The target is a Bet v I/Major latex protein domain-containing protein from the Pentapetalae, a group of flowering plants. The sequence used here may be just one domain of it: MALAIQSTEISGDGGAGTISQINFAEGSQVKFIKNRVDELDEKNFWFKYSLIEGDGMMDKLENITYEVKLESTADGGSINKMTSTYHTKGDFVLTEEEIRAGKEKVLAMYKVGEAYLLQNPDAYA

The site spans a helix near the C-terminus and neighbouring beta strands, one of them at the very start of the chain. The binder is a nanobody, which begins as: QVQLQESGGGLEQPGGSLRLSCATSGVSVSDIDVGWYRQAPGKQRELVATFLIGGMLLYADFVEGRFTISRDNAKNTVYLQMNGLRPEDTAVYYCHAEKFLDDENYSYNYWGQGTQVTVSS

This is the structural model for those sequences.
């Protein structure tokens, strides 16, 4: 199973308020995702952005907000400290089973965002 | 400790092929996101292709079907088969691994030393 990115559409300069739509090729399980940059502190390697649309997002969700802090490690690698916050529509509540079942997809969508929104996340690695 | 060791880079003609290897130790390649990034002079490092947890493959748009990522779990090695090489593919190619922790939403990133791919113009 493959996610092959076909195209991207960017509105903004990469800073807060930037909207990024990533379109996937035919045969992908997800047709597109749309992210919004919420806040950046590049000097402290801290990024906040939201998945605001995508045909792979659970029906109960309004959006998922990611907050990511990058820290270098002594061995030349790095640590991503990532918090994802699920924002449901109205007064919907996700069950523990729904959250668990969706974790791999959430991580996959995070990885796409990481690759395209957080360009060069480990420049000092 | 996780270690990544790339090989297979070199000089090639346009339209040629190369196969990059990333020998991995300290973790099973089936338990992590593992793949390839590249960095050309004066440019930012960018994703080429990666395995994701759950067995999904992610390819960047510039790949356009020319590159194939694969892995051999028995050898704990990930490969990038690069066909149809173009001068713009010239870059240092880095193996990258990302291991996620379940409940703390942490991930650890590991990088290889890089292998140079040069495609003559």
């Amino acid at each position: 199973m493959a996610l092959a990115i076909q195209s991207t559409e960017i509105s903004g300069d990469g800073g807060a308020g930037t909207i990024s739509q990533i379109n996937f090729a035919e045969g992908s399980q997800v047709k597109f995702i749309k992210n919004r940059v919420d806040e950046l502190d590049e000097k402290n390697f801290w990024f906040k952005y939201s998945l605001i649309e995508g045909d792979g997002m659970m029906d109960k969700l309004e959006n998922i907000t990611y907050e990511v802090k990058l820290e270098s490690t002594a061995d030349g690698g790095s640590i991503n400290k990532m918090t994802s916050t699920y924002h449901t529509k109205g007064d919907f509540v996700l069950t523990e089973e729904e959250i668990r079942a969706g974790k791999e997809k959430v991580l996959a969508m995070y990885k796409v965002g990481e690759a395209y929104l957080l360009q060069n996340p480990d420049a000092y690695a | 400790q996780v270690q990544l060791q790339e090989s297979g880079g070199g000089l090639e003609q346009p339209g040629g092929s190369l196969r990059l290897s990333c020998a991995t130790s300290g973790v099973s390649v089936s338990d992590i996101d593992v793949g390839w990034y590249r960095q050309a002079p004066g440019k930012q490092r960018e994703l080429v292709a990666t395995f994701l947890i759950g067995g999904m493959l992610l390819y960047a748009d510039f790949v356009e079907g020319r590159f194939t990522i694969s892995r051999d779990n028995a050898k704990n090695t990930v490969y990038l088969q690069m066909n149809g090489l173009r001068p713009e593919d010239t870059a240092v190619y880095y193996c990258h691994a990302e291991k996620f922790l379940d409940d703390e939403n942490y991930s650890y990133n590991y990088w290889g030393q890089g292998t140079q791919v040069t495609v003559s113009s």

Residues are numbered sequentially along each chain, without an antibody numbering scheme. All structures and outcomes here come from computed predictions, not from measurements.

In the starting model, the nanobody's CDR2 pairs backbone to backbone with target M1, L3 and I5, while CDR3 does the same with target S78, N80 and M82. Binder L47, L52, L58 and F100 rest against the helix, and binder D33 and E98 form salt bridges with its K111. Each variant is built on the best design so far, the baseline, and compared with it.

What does S107->D do in CDR3? The variant underperforms in silico, so serine stays. The aspartate keeps serine's backbone hydrogen bond to target N80 and adds hydrogen bonds to target N80 and Y110. But it also puts a negative charge near target E114, and binder E98 loses its own hydrogen bond to N80. Repulsion and disturbed neighbours may cost more than the new bonds return.

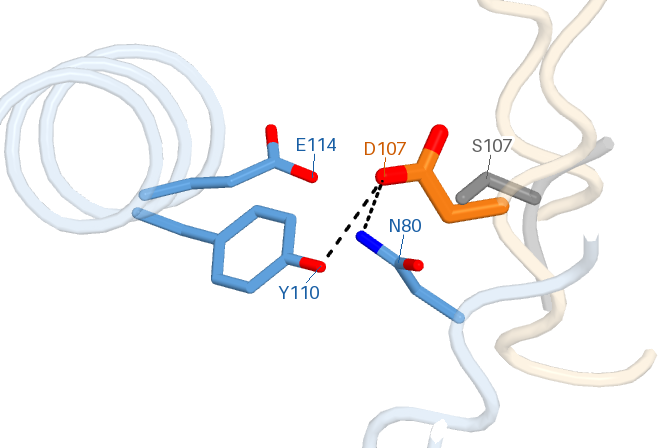
S107->D with target N80, Y110 and E114, showing the old side chain in gray, the new one in orange and target residues in blue. Only one of the repeated predictions is pictured each time, with dashes for its possible hydrogen bonds; a bond that most other predictions lack is treated as absent in the text.

How do L58->F and Y59->W fare together in CDR2? They are predicted to destabilize the complex severely, and neither is kept. In the baseline, L58 nestles against target L3, I5 and V112, while the backbone of Y59 pairs with L3 and I5. The variant cannot be placed reliably, so there are no new contacts to interpret. The larger rings may crowd the strand pairing, but this pair cannot tell us which is responsible.

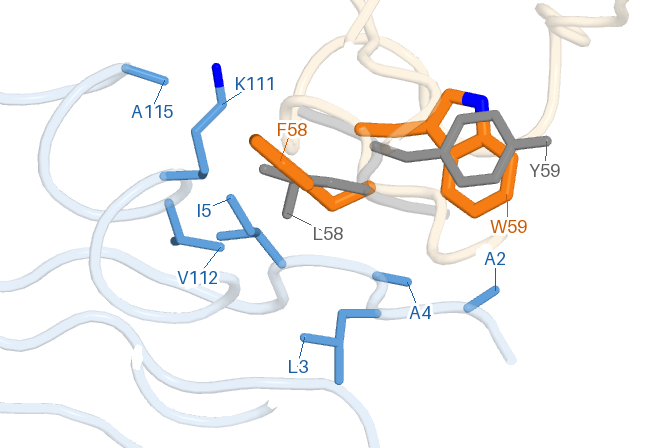
L58->F and Y59->W with target A2 to I5, K111, V112 and A115.

What about D33->P in CDR1? This variant outperforms the starting design in silico and becomes the baseline. The salt bridge to target K111 disappears, and proline makes no lasting contact in its place. Elsewhere, binder I53 gains contact with target L107, while binder F100 loses touch with target Y110. The contacts offer no clear explanation, though one possibility is that K111, already paired with binder E98, has little use for another acid.

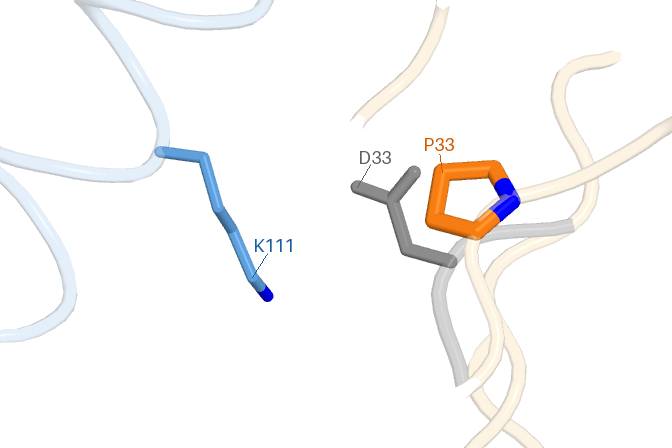
D33->P beside target K111.

What happens when M56->Y is combined with Y59->T? The result is expected to be a stronger binder, and both mutations carry forward. Methionine touches only target L3, whereas the tyrosine ring lies across M1, L3, K105 and A108, linking strand and helix. Threonine at 59 gives up packing against target A2 and A4 but preserves the backbone pairing, and binder G55 gains a backbone hydrogen bond to target M1. The wider reach of Y56 is a plausible contributor, although the two mutations are not separated here.

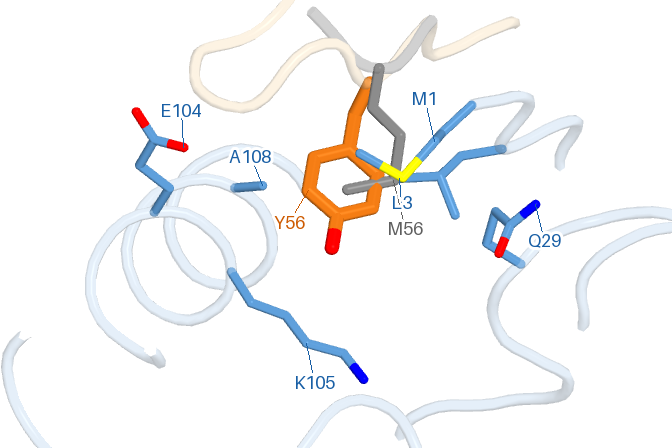
M56->Y among target M1, L3, Q29, E104, K105 and A108.

What is the effect of Y56->F, which removes only a hydroxyl? It is predicted to destabilize the complex, so the baseline keeps tyrosine. Phenylalanine meets the same target residues, M1, L3, K105 and A108, which leaves the difference unexplained by contacts. A polar ring tip may simply be more comfortable at a patch bordered by charged side chains.

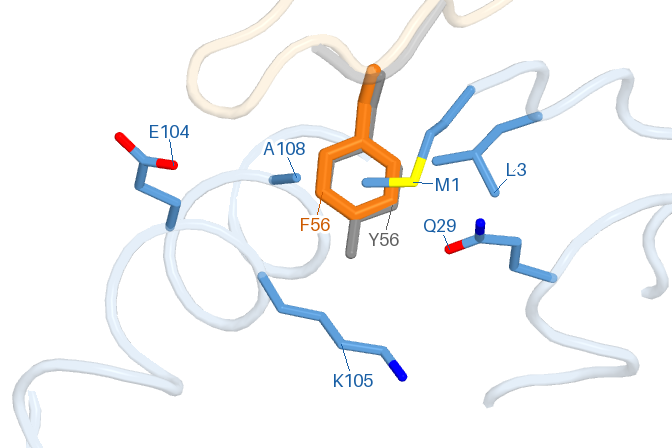
Y56->F with target M1, L3, K105 and A108.

How does CDR3 respond to E98->Y plus N105->D? The pair underperforms in silico and is dropped. Tyrosine still leans on target K111, but glutamate's salt bridge to that lysine is gone, as is its hydrogen bond to target N80. Aspartate at 105 retains the backbone bond to target M82. The missing charge pair is a likely cause, though either mutation could contribute, and binder L52 and L58 also lose some packing.

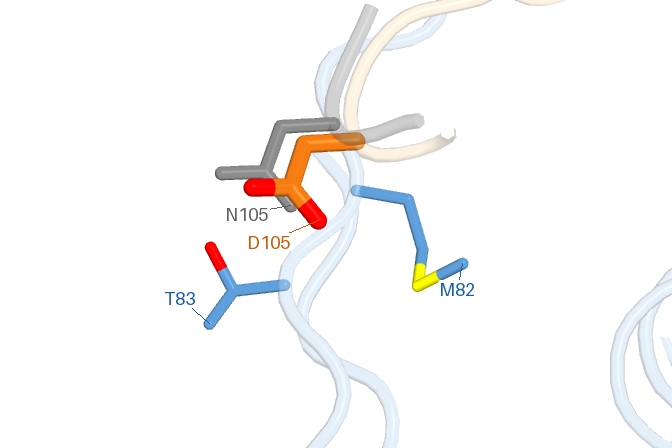
N105->D next to target M82 and T83.

What comes of G55->V in CDR2? The variant is expected to be a much weaker binder, and glycine remains. The backbone bond to target M1 survives and valine even adds packing there, while binder I53 loses contact with target E104. These changes hardly account for so large a drop. Glycine can adopt backbone angles that are difficult for a branched residue, so valine may strain the loop.

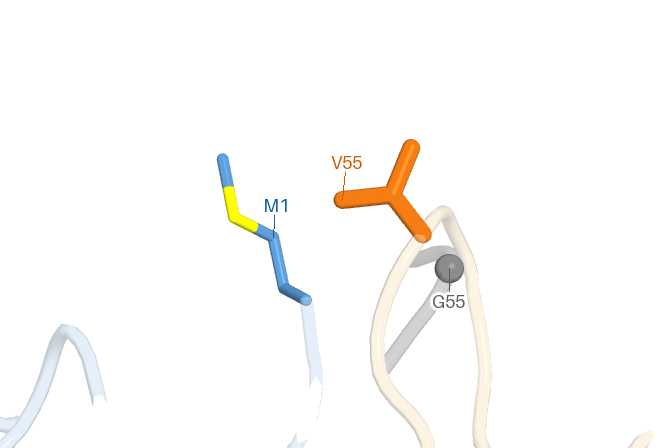
G55->V alongside target M1.

Back in CDR1, what does P33->N change? It is predicted to stabilize the complex, and N33 joins the baseline. Where proline has no consistent partner, asparagine just grazes target K111, too little to explain the gain. Perhaps a neutral polar residue suits the surroundings of that lysine, bringing neither aspartate's charge nor proline's backbone restrictions.

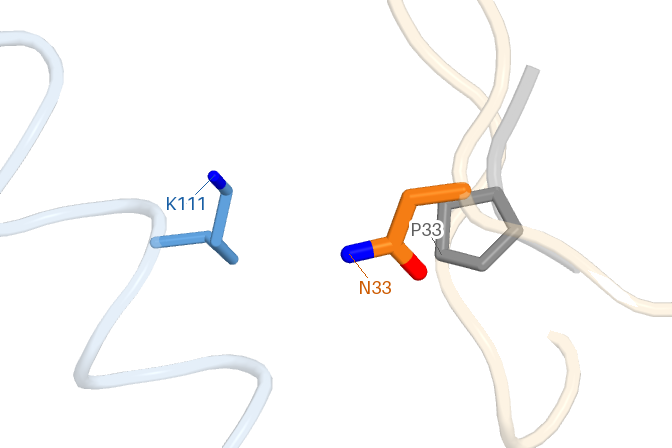
P33->N near target K111.

How does E98->T compare with this baseline? It underperforms in silico by a wide margin, so glutamate is retained. E98 both packs against target K111 and pairs with its charge, whereas the short, neutral threonine offers only a hydrogen bond. That appears to be a poor substitute for reach and complementary charge together.

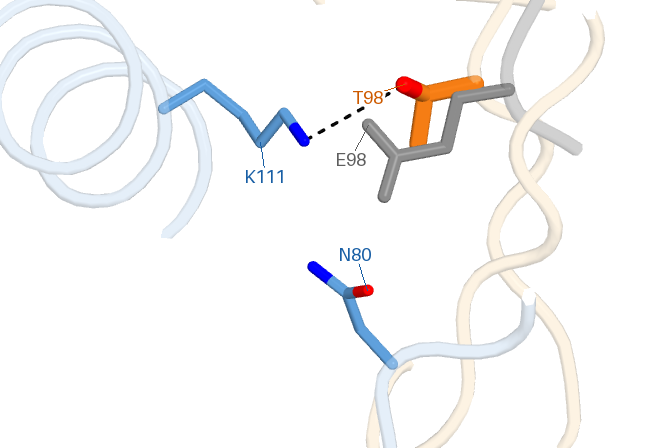
E98->T with target N80 and K111.

What if the ring at 56 becomes an amide, through Y56->N? A far weaker binder is expected, and the baseline stands. Tyrosine here covers target M1, L3, E104, K105 and A108. Asparagine keeps only L3 from that set and finds a hydrogen bond to target Q29, which seemingly cannot repay the lost packing. Binder N109 also loses a hydrogen bond to target S78.

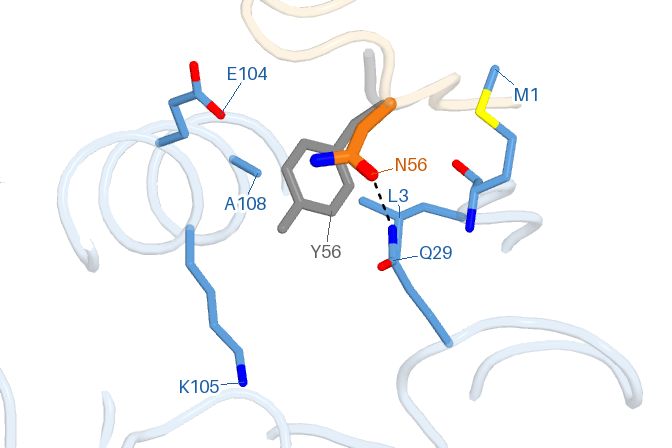
Y56->N with target M1, L3, Q29, E104, K105 and A108.

And what does Y56->K do? Lysine is predicted to destabilize the complex greatly and is not adopted. It touches target L3 and A108 but forms no salt bridge with nearby target E104, and the backbone bond between binder G55 and target M1 is lost. A slender, flexible chain probably cannot cover this patch as a flat ring does.

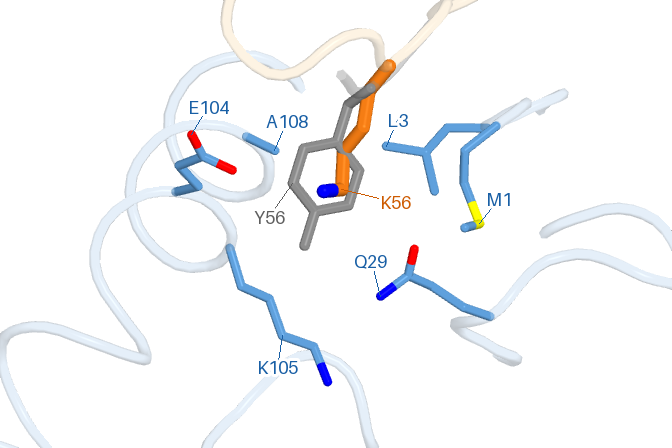
Y56->K amid target M1, L3, E104, K105 and A108.

Where does Y56->T land? It heavily underperforms the baseline in silico and is set aside. Of tyrosine's partners, threonine reaches only target L3, and binder G55 again loses its bond to target M1. Salt bridges appear elsewhere, from binder R45 to target D122 and from binder D103 to target K103, but apparently do not make up for the uncovered patch.

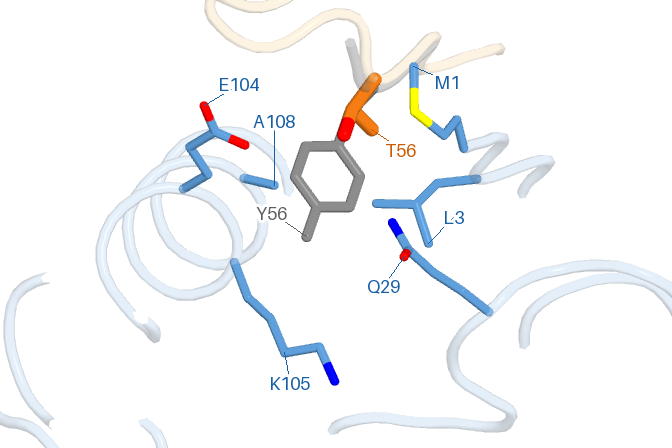
Y56->T facing target M1, L3, E104, K105 and A108.

What follows from pairing G54->R in CDR2 with N105->P in CDR3? This variant is expected to be a much weaker binder, so neither mutation is kept. Arginine turns glycine's glancing contact with target E104 into a salt bridge, and proline maintains the backbone bond to target M82. However, the binder's own E104 loses its packing against target K103, and binder N109 loses a hydrogen bond to target S78. Removing a glycine and adding a proline both restrict the backbone, so either could be at fault.

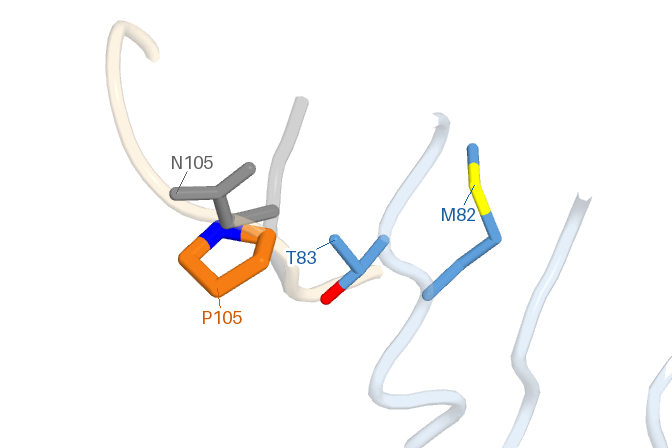
N105->P beside target M82 and T83.

How does L52->K play out against the helix? The mutation is predicted to destabilize the complex sharply, and leucine stays. L52 sits against target A108 and K111, while lysine keeps only the K111 contact. It likely pays both for giving up a hydrophobic fit and for bringing a positive charge toward another lysine.

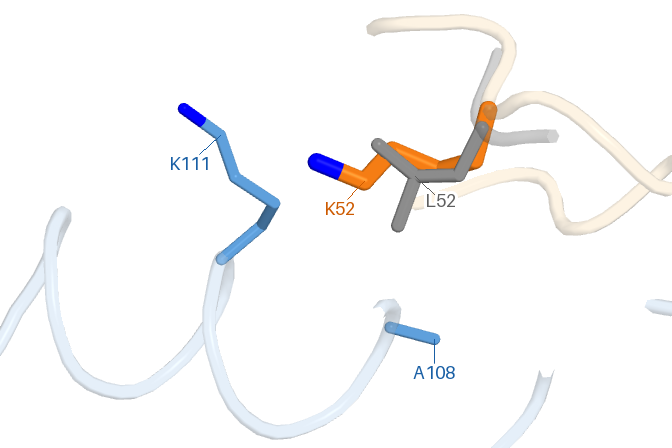
L52->K with target A108 and K111.

How does an aliphatic side chain fare at 56, with Y56->L? The variant is expected to be a far weaker binder, so tyrosine holds its place. Leucine reaches only target L3, giving up M1, E104, K105 and A108, and binder N109 loses a hydrogen bond to target S78. Being hydrophobic seems insufficient here without the length and breadth of a ring.

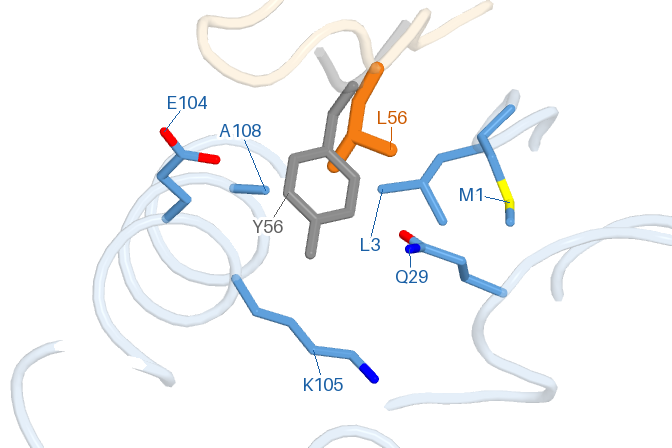
Y56->L among target M1, L3, E104, K105 and A108.

What does L58->F do on its own? It underperforms badly in silico, leaving the baseline unchanged. Phenylalanine contacts target L3, I5 and V112 just as leucine does, so the partners alone do not reveal why. The space between strand and helix may fit leucine's shape better than a rigid ring. This also suggests that L58->F could have been enough to sink the earlier pairing with Y59->W.

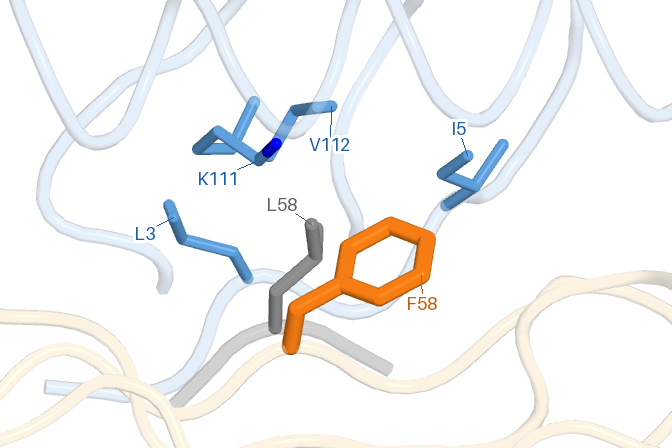
L58->F with target L3, I5, K111 and V112.

What happens when E98->D shortens the acid in CDR3? It is predicted to destabilize the complex, though less than threonine does, and glutamate stays. Aspartate preserves the salt bridge to target K111 but no longer packs against it. Binder F100 and N105 gain contacts elsewhere, while binder D61 and E104 lose some. The comparison suggests that both charge and length matter at 98.

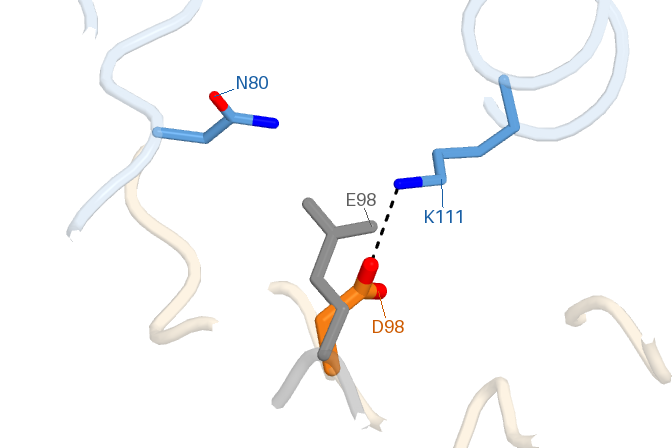
E98->D with target N80 and K111.

The best design overall carries D33->N, M56->Y and Y59->T. Its interface is modelled with confidence, and it is expected to be a much stronger binder than the starting nanobody: QVQLQESGGGLEQPGGSLRLSCATSGVSVSDINVGWYRQAPGKQRELVATFLIGGYLLTADFVEGRFTISRDNAKNTVYLQMNGLRPEDTAVYYCHAEKFLDDENYSYNYWGQGTQVTVSS

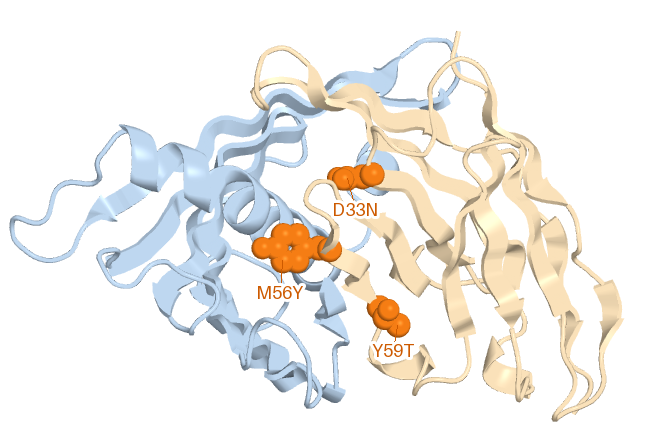
The whole final complex, with the target in pale blue, the binder in pale orange and the side chains that differ from the start as orange spheres.

For this target, the predictions favor a binder that pairs backbones along two strands: binder 55, 57 and 59 with target M1, L3 and I5, and binder 105, 107 and 109 with target M82, N80 and S78. On that scaffold, they favor tyrosine at binder 56 to span strand and helix, leucines at 52 and 58 for hydrophobic packing, and glutamate at 98 to meet target K111 with both charge and reach. Neutral asparagine does best of the residues tried at binder 33, glycine is preferred to valine at 55, and threonine is accepted at 59 alongside Y56.

The same predictions argue against losing the ring or its hydroxyl at binder 56, putting phenylalanine at 58, or shortening or neutralizing the acid at 98. They also disfavor bringing like charges together, as with lysine at binder 52 near target K111 or aspartate at binder 107 near target E114. An extra hydrogen bond or salt bridge is no assurance of a predicted gain when existing packing or pairing is lost along the way.